Mutating a minibinder against ribosome-binding factor A

The target is ribosome-binding factor A from Bacteroidota: MESKRQQKHAKLLQKELGEIFQKEARHLVGKAMVTITRVMVSPDLGVAKVYLSFLLTDPQQTYELINDHKKEIRLYLSKRIGKSVRIIPELAFFPDDSASYAQHMDKVIGNLNIPPAPEEEEEDEDEDDN

The starting binder has 81 residues: QSMAEYAEELAEGLVEQIRRDRERYGLTSEQARELVRYLERPVEDYFEKMLAYEEDLSEEEKRRLLRRLRRLLREAEREFQ

Predicted starting complex, target first:
């Protein structure tokens, strides 16, 4: 349960870190698509938990590379927002498979080997009787 | 690395991911094509954001690169015919 201050800070970090992965840290990401799915900021704004979804890459390898370079990423963050915030948070990165691709994959697999029901529009039957 | 080469890398990365998922989950060709189509918009949006950071590219060049990516993504879908 986050305060409005934590939520506002999390939105800022999500935007800035997303841009950092696409620009300053692009060499770490390569051809991978890295998406920040959620940022959770501690009440004192000193720690940010950053949840990452990965596409077009081996997620474990990309996560490990990003995690190994979190001090560099924090430096880029400080250069972008250091005059705007009093504290630059420590960054903790976590993989997150809640991305919509995984959810869509489950839907695609769930339809395997089940013939689609005929498209029967029973709307006239129900609507006319009511 | 040029943005044209990066567009090619993104399309190749999408094909590689769908091939891995097809093998892992035993997907049909139609299911693989559905996943390609699902990912087209996210990939385009991601590339467009990267183009926005390219200060040396005109808006016309950015539009050409985005059209190039779209063609590559349509070709990627055909890999699973």
């Amino acid at each position: 349960m986050e305060s409005k201050r934590q939520q506002k800070h999390a939105k800022l970090l999500q935007k800035e870190l997303g841009e950092i992965f696409q620009k300053e840290a692009r060499h770490l990401v390569g051809k991978a698509m890295v998406t920040i799915t959620r940022v959770m900021v501690s009440p004192d704004l000193g720690v940010a938990k950053v949840y990452l979804s990965f596409l077009l890459t081996d997620p474990q390898q990309t996560y490990e590379l990003i995690n190994d370079h979190k001090k560099e990423i924090r430096l880029y963050l400080s250069k972008r927002i250091g005059k705007s915030v009093r504290i630059i948070p420590e960054l903790a990165f976590f993989p997150d498979d809640s991305a919509s691709y995984a959810q869509h994959m489950d839907k695609v697999i769930g339809n395997l080997n089940i013939p689609p029901a005929p498209e029967e529009e029973e709307e006239d039957e129900d609507e006319d009787d009511n | 690395q040029s943005m044209a080469e990066y567009a090619e890398e993104l399309a190749e990365g999408l094909v590689e991911q769908i091939r891995r998922d097809r093998e892992r989950y035993g997907l049909t060709s139609e299911q693989a094509r559905e996943l390609v189509r699902y990912l087209e918009r996210p990939v385009e949006d991601y590339f467009e954001k990267m183009l926005a950071y390219e200060e040396d590219l005109s808006e016309e060049e950015k539009r050409r690169l985005l059209r190039r990516l779209r063609r590559l993504l349509r070709e990627a879908e055909r890999e699973f015919q």

The target's site includes a helix carrying Glu19, Gln22, Lys23 and Arg26, strands and loops around Lys31, Met33 and Leu56, and a helical stretch from Ser100 to Ile109. The binder faces it with its first two helices. All structures here are computed, and so is every verdict on whether a mutation helps, hurts or makes no difference; nothing is measured.

Round 1 puts alanine in place of Glu34, which hydrogen bonds to target His104. Predicted affinity holds about level. Alanine makes no lasting contact, so that bond seems dispensable. The starting design is kept.

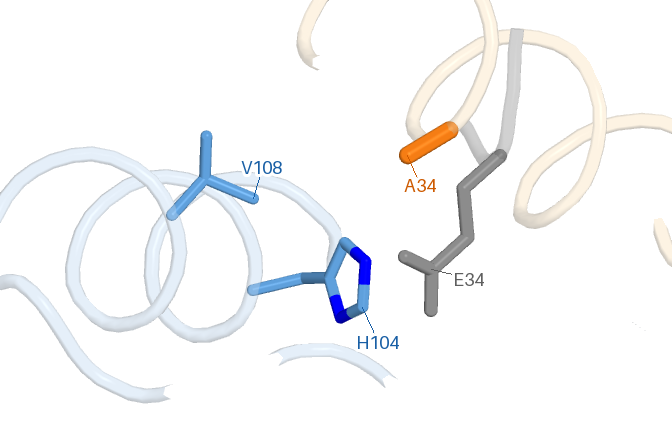
Alanine in place of Glu34 near target His104 and Val108, with the old side chain gray, the new one orange and target residues blue. Each close-up shows one of several predicted models, with close polar atoms joined by dashes; the text follows the consensus of the predictions, so the two can differ.

Round 2 combines tryptophan in place of Gly13, which grazes target Leu56, with glutamine in place of Tyr53, which rests on target Glu19, Gln22 and Lys23. The pair scores far below the start. No reliable pose emerges, leaving the cause open.

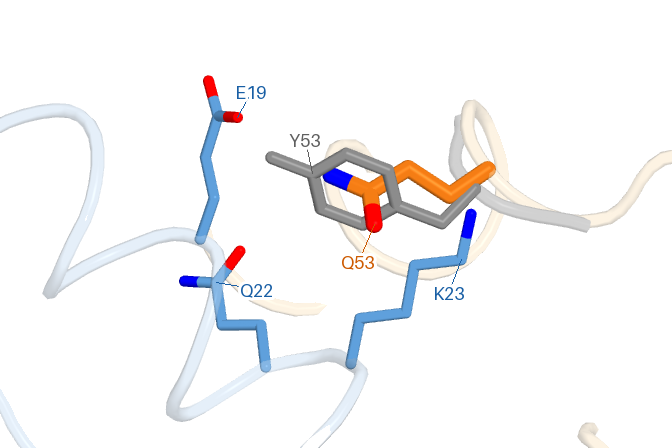
Glutamine in place of Tyr53, overlaid on the earlier pose by target Glu19, Gln22 and Lys23.

Round 3 tries leucine in place of Gln17 and isoleucine in place of Glu34. On the target, the glutamine bonds to the Leu56 backbone and touches Tyr101, while the glutamate bonds to His104. Predicted affinity falls. The pose is uncertain, but since position 34 tolerates alanine, losing Gln17 is the likelier cause.

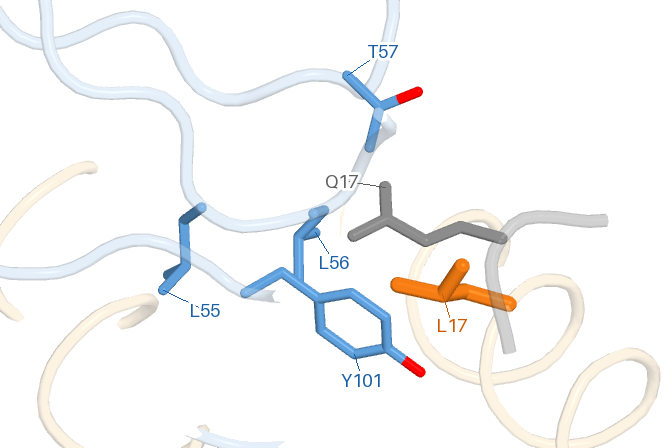
Leucine in place of Gln17, near target Leu56 and Tyr101.

Round 4 puts leucine in place of Tyr53, against target Glu19, Gln22 and Lys23. Predicted affinity rises sharply, making this the best design so far. Leucine keeps those neighbors and adds a backbone hydrogen bond to target Lys23. A compact aliphatic group probably fits their carbon stems better than a ring does. Leu53 is carried forward.

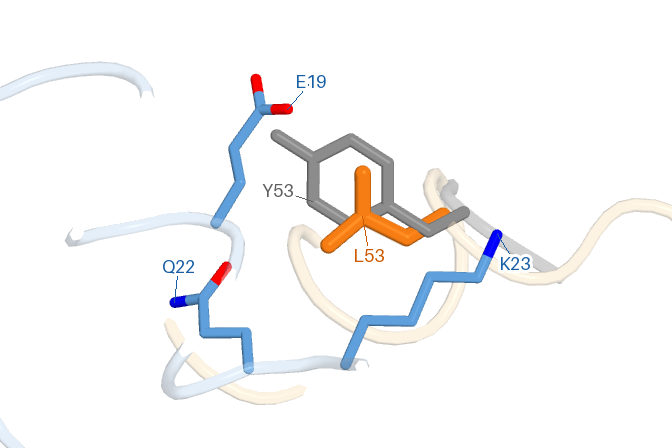
Leucine in place of Tyr53 by target Glu19, Gln22 and Lys23, with the old binder overlaid on the new pose.

Round 5 has glutamate in place of that Leu53 and asparagine in place of Gln31, which touches target Val108 and Ile114 and bonds to the former's backbone. The variant scores far below the best design so far. Asparagine loses the bond, and Glu53 pairs with target Lys23 but sits near target Glu19. Shorter reach and charge repulsion may both contribute.

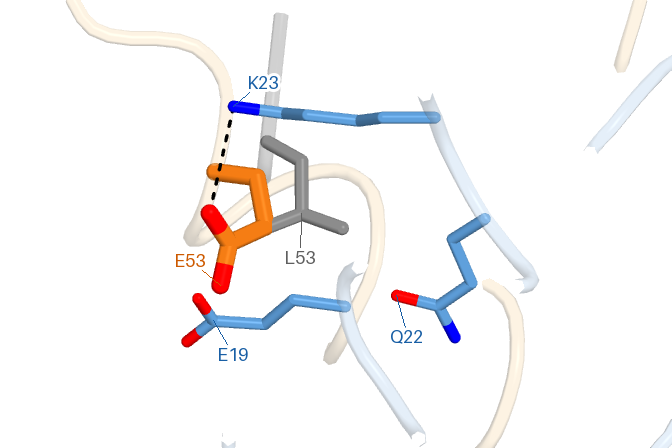
Glutamate in place of Leu53, near target Glu19, Gln22 and Lys23.

Round 6 brings isoleucine in place of Leu14, which brushes target Leu56, and serine in place of Tyr38, which bonds to target Ser100 and lies against Tyr101 and His104. Predicted affinity falls steeply. Ile14 settles on target Leu56 and Ser38 bonds to target His104, but binder Gln17, Tyr25 and Leu27 lose contacts. The missing ring is a plausible cause, though it is not tested alone.

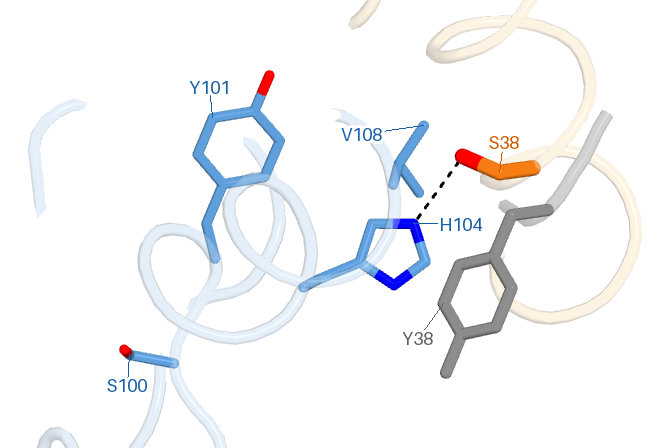
Serine in place of Tyr38, near target Ser100, Tyr101 and His104.

Round 7 tests glutamate in place of Tyr46, which lies on target Gln22 and Met33 and bonds to the backbone of target Val34. The result is a large fall in predicted affinity. Glutamate bonds to Gln22 and still touches Met33, but the Val34 bond goes, as does the salt bridge from binder Glu54 to target Arg26. A shorter, charged side chain apparently cannot fill this spot.

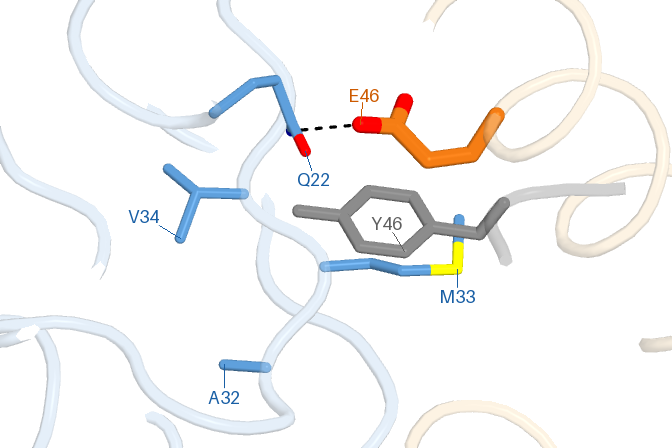
Glutamate in place of Tyr46, near target Gln22, Met33 and Val34.

Round 8 puts phenylalanine in place of the same Tyr46, removing its hydroxyl. This scores far below the best design so far. The ring still meets target Gln22 and Met33, so the lost bond to target Val34, common to both replacements, is the likely explanation.

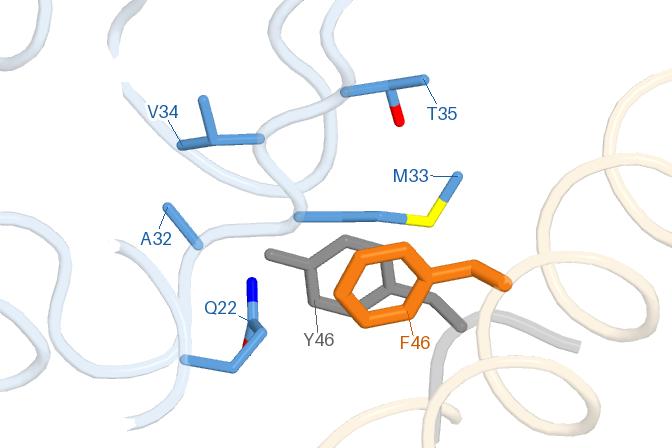
Phenylalanine in place of Tyr46, near target Gln22, Met33 and Val34.

Round 9 tries tyrosine in place of Gln17, which touches target Leu56 and Tyr101 and bonds to the Leu56 backbone. Predicted affinity falls. Tyrosine keeps the packing without the bond, and binder Leu35 and Leu53 lose some contact. Together with round 3, this suggests that the glutamine's amide matters.

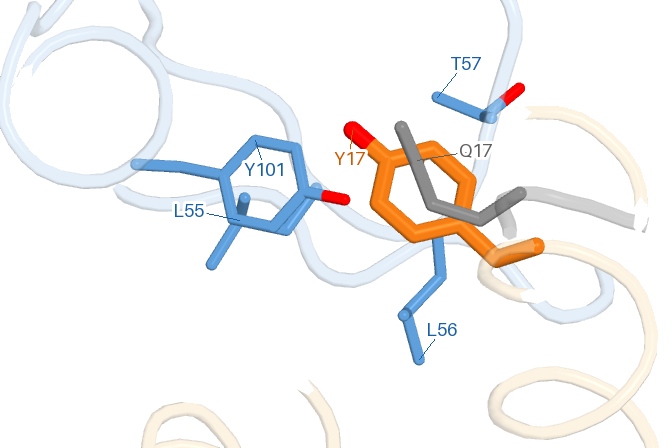
Tyrosine in place of Gln17, near target Leu56 and Tyr101.

Round 10 introduces arginine in place of Val43, which nestles against target Met33 and Leu56. It scores far below the best design so far. The complex cannot be modelled with confidence, but a long, charged side chain probably suits this greasy patch poorly.

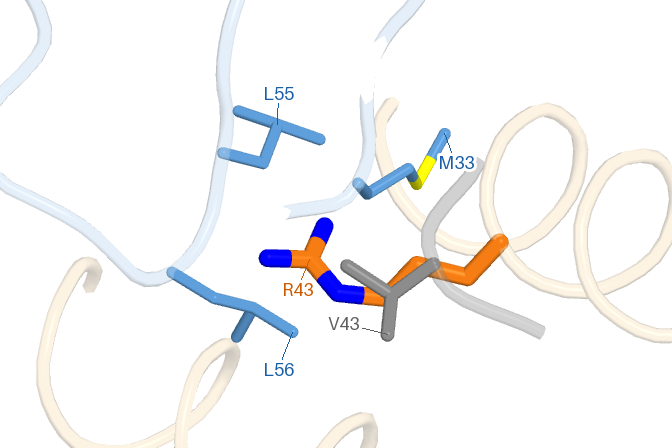
Arginine in place of Val43, near target Met33, Leu55 and Leu56.

Round 11 pairs isoleucine in place of Tyr6 with glycine in place of Glu9. The tyrosine covers target Arg26, Gly30 and Lys31 and bonds to the Gly30 backbone; the glutamate skims Gly30 and Lys31. Predicted affinity is essentially unchanged, and neither mutation is kept. Ile6 touches only target Arg26, while a new salt bridge from binder Glu12 to target Lys31 may compensate.

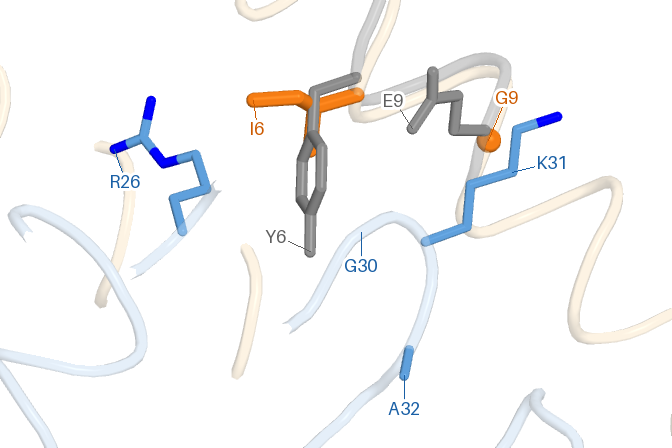
Isoleucine in place of Tyr6 and glycine in place of Glu9, near target Arg26, Gly30 and Lys31.

Round 12 uses glutamine in place of that Tyr6 and glycine in place of Glu54, the salt bridge partner of target Arg26. The pair scores below the best design so far. Gln6 bonds to Arg26, but Gly54 has no stable contact. Since round 11 tolerates losing the tyrosine, the missing salt bridge is the stronger suspect.

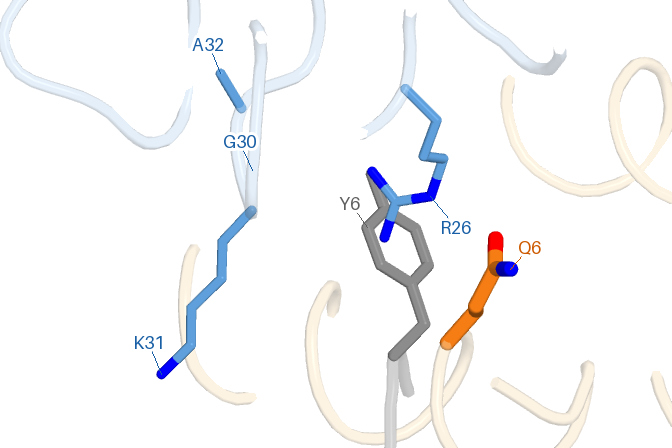
Glutamine in place of Tyr6, near target Arg26, Gly30 and Lys31.

Round 13 puts lysine in place of Leu35, which sits against target Tyr101 and Met105. Predicted affinity falls. Lysine retains only Met105, and binder Gln17, Asp21 and Glu34 lose contacts, perhaps because the charge disturbs a hydrophobic cluster.

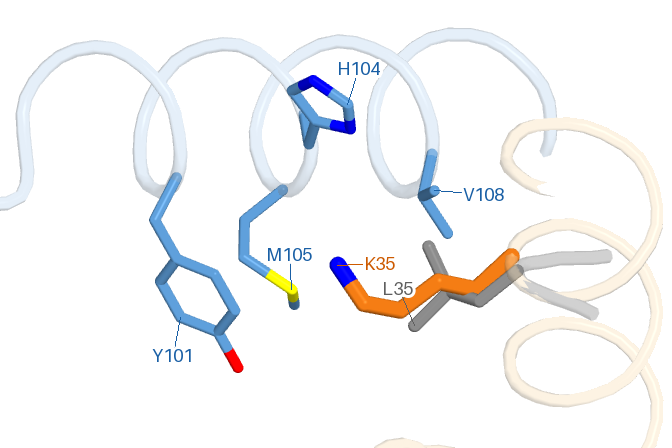
Lysine in place of Leu35, near target Tyr101, His104 and Met105.

Round 14 combines glutamate in place of Gly13, which grazes target Lys31 and Leu56, with phenylalanine in place of Tyr25, which leans on target Met105 and Ile109. Predicted affinity falls a long way. Glu13 gains a salt bridge to Lys31 and Phe25 keeps its packing, yet binder Tyr6, Tyr46 and Glu54 lose polar contacts. The binder may have shifted, but neither mutation can be singled out.

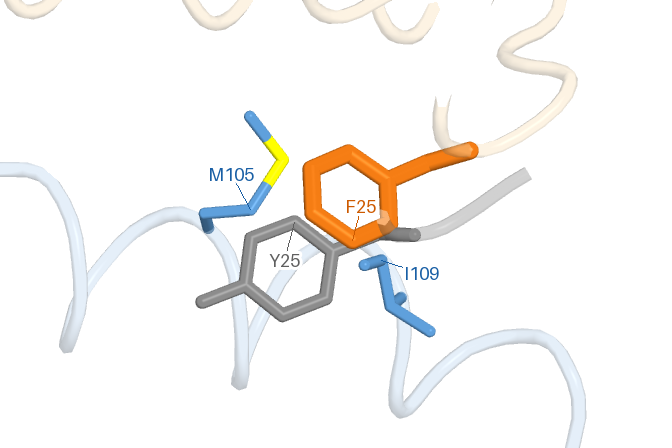
Phenylalanine in place of Tyr25, near target Met105 and Ile109.

Round 15 has tyrosine in place of Leu53, beside target Glu19, Gln22 and Lys23, and alanine in place of Leu66, off the interface in the third helix. This scores far below the best design so far. Tyr53 reaches only Glu19, and binder Met50 and Glu54 let go of target Arg26. That fits the preference seen in round 4, though Ala66 may also weaken the fold.

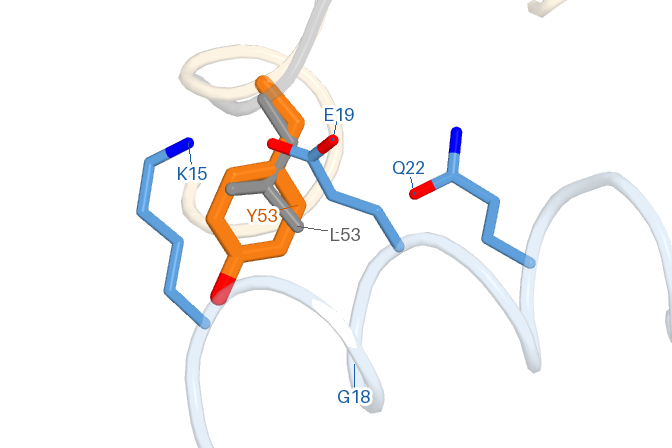
Tyrosine in place of Leu53 by target Glu19 and Gln22, with the old binder overlaid on the new pose.

Round 16 tries phenylalanine in place of Leu10, which touches target Lys31, and serine in place of Ala52, which has no regular target contact. Predicted affinity rises greatly, and both mutations are kept. Phe10 spans target Lys31 and Leu56, while Ser52 stays off the target. Binder Lys49 gains a salt bridge to target Glu19 and binder Tyr46 a backbone bond to target Gln22, although the bond to target Gly30 goes. The larger ring plausibly fills a gap, but its effect is not separated from the serine's.

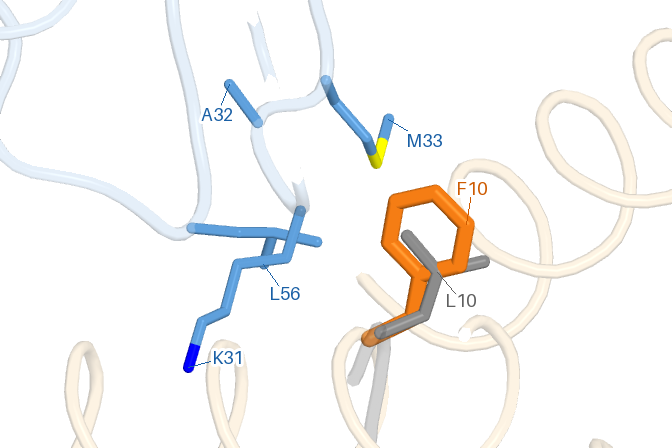
Phenylalanine in place of Leu10, near target Lys31, Met33 and Leu56.

The best design overall carries Phe10, Ser52 and Leu53, has a confidently predicted interface and scores far above the start: QSMAEYAEEFAEGLVEQIRRDRERYGLTSEQARELVRYLERPVEDYFEKMLSLEEDLSEEEKRRLLRRLRRLLREAEREFQ

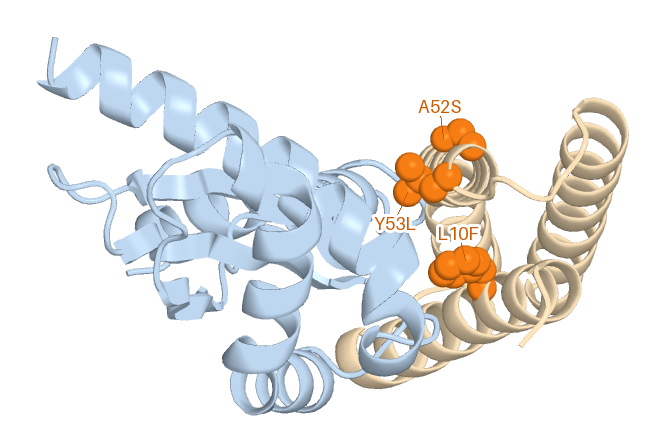
The final complex, target pale blue and binder pale orange, with side chains that differ from the start as orange spheres.

The predictions favor hydrophobic packing joined by hydrogen bonds to the target's backbone. On the binder, that means leucine at 53 against the target's Glu19 to Lys23 stretch, tyrosine at 46 reaching target Val34, and glutamine at 17 reaching target Leu56. Positions 35 and 43 do best with their nonpolar side chains. With less certainty, because the evidence comes from paired mutations, the predictions also favor binder Phe10 together with Ser52, an aromatic Tyr38, Gln31, and an acidic residue at 54 facing target Arg26. Binder positions 6, 9 and 34 look more forgiving. The changes to avoid are those that put charge on the hydrophobic patches or remove the backbone bonds at 17 and 46, even by a swap as mild as tyrosine to phenylalanine.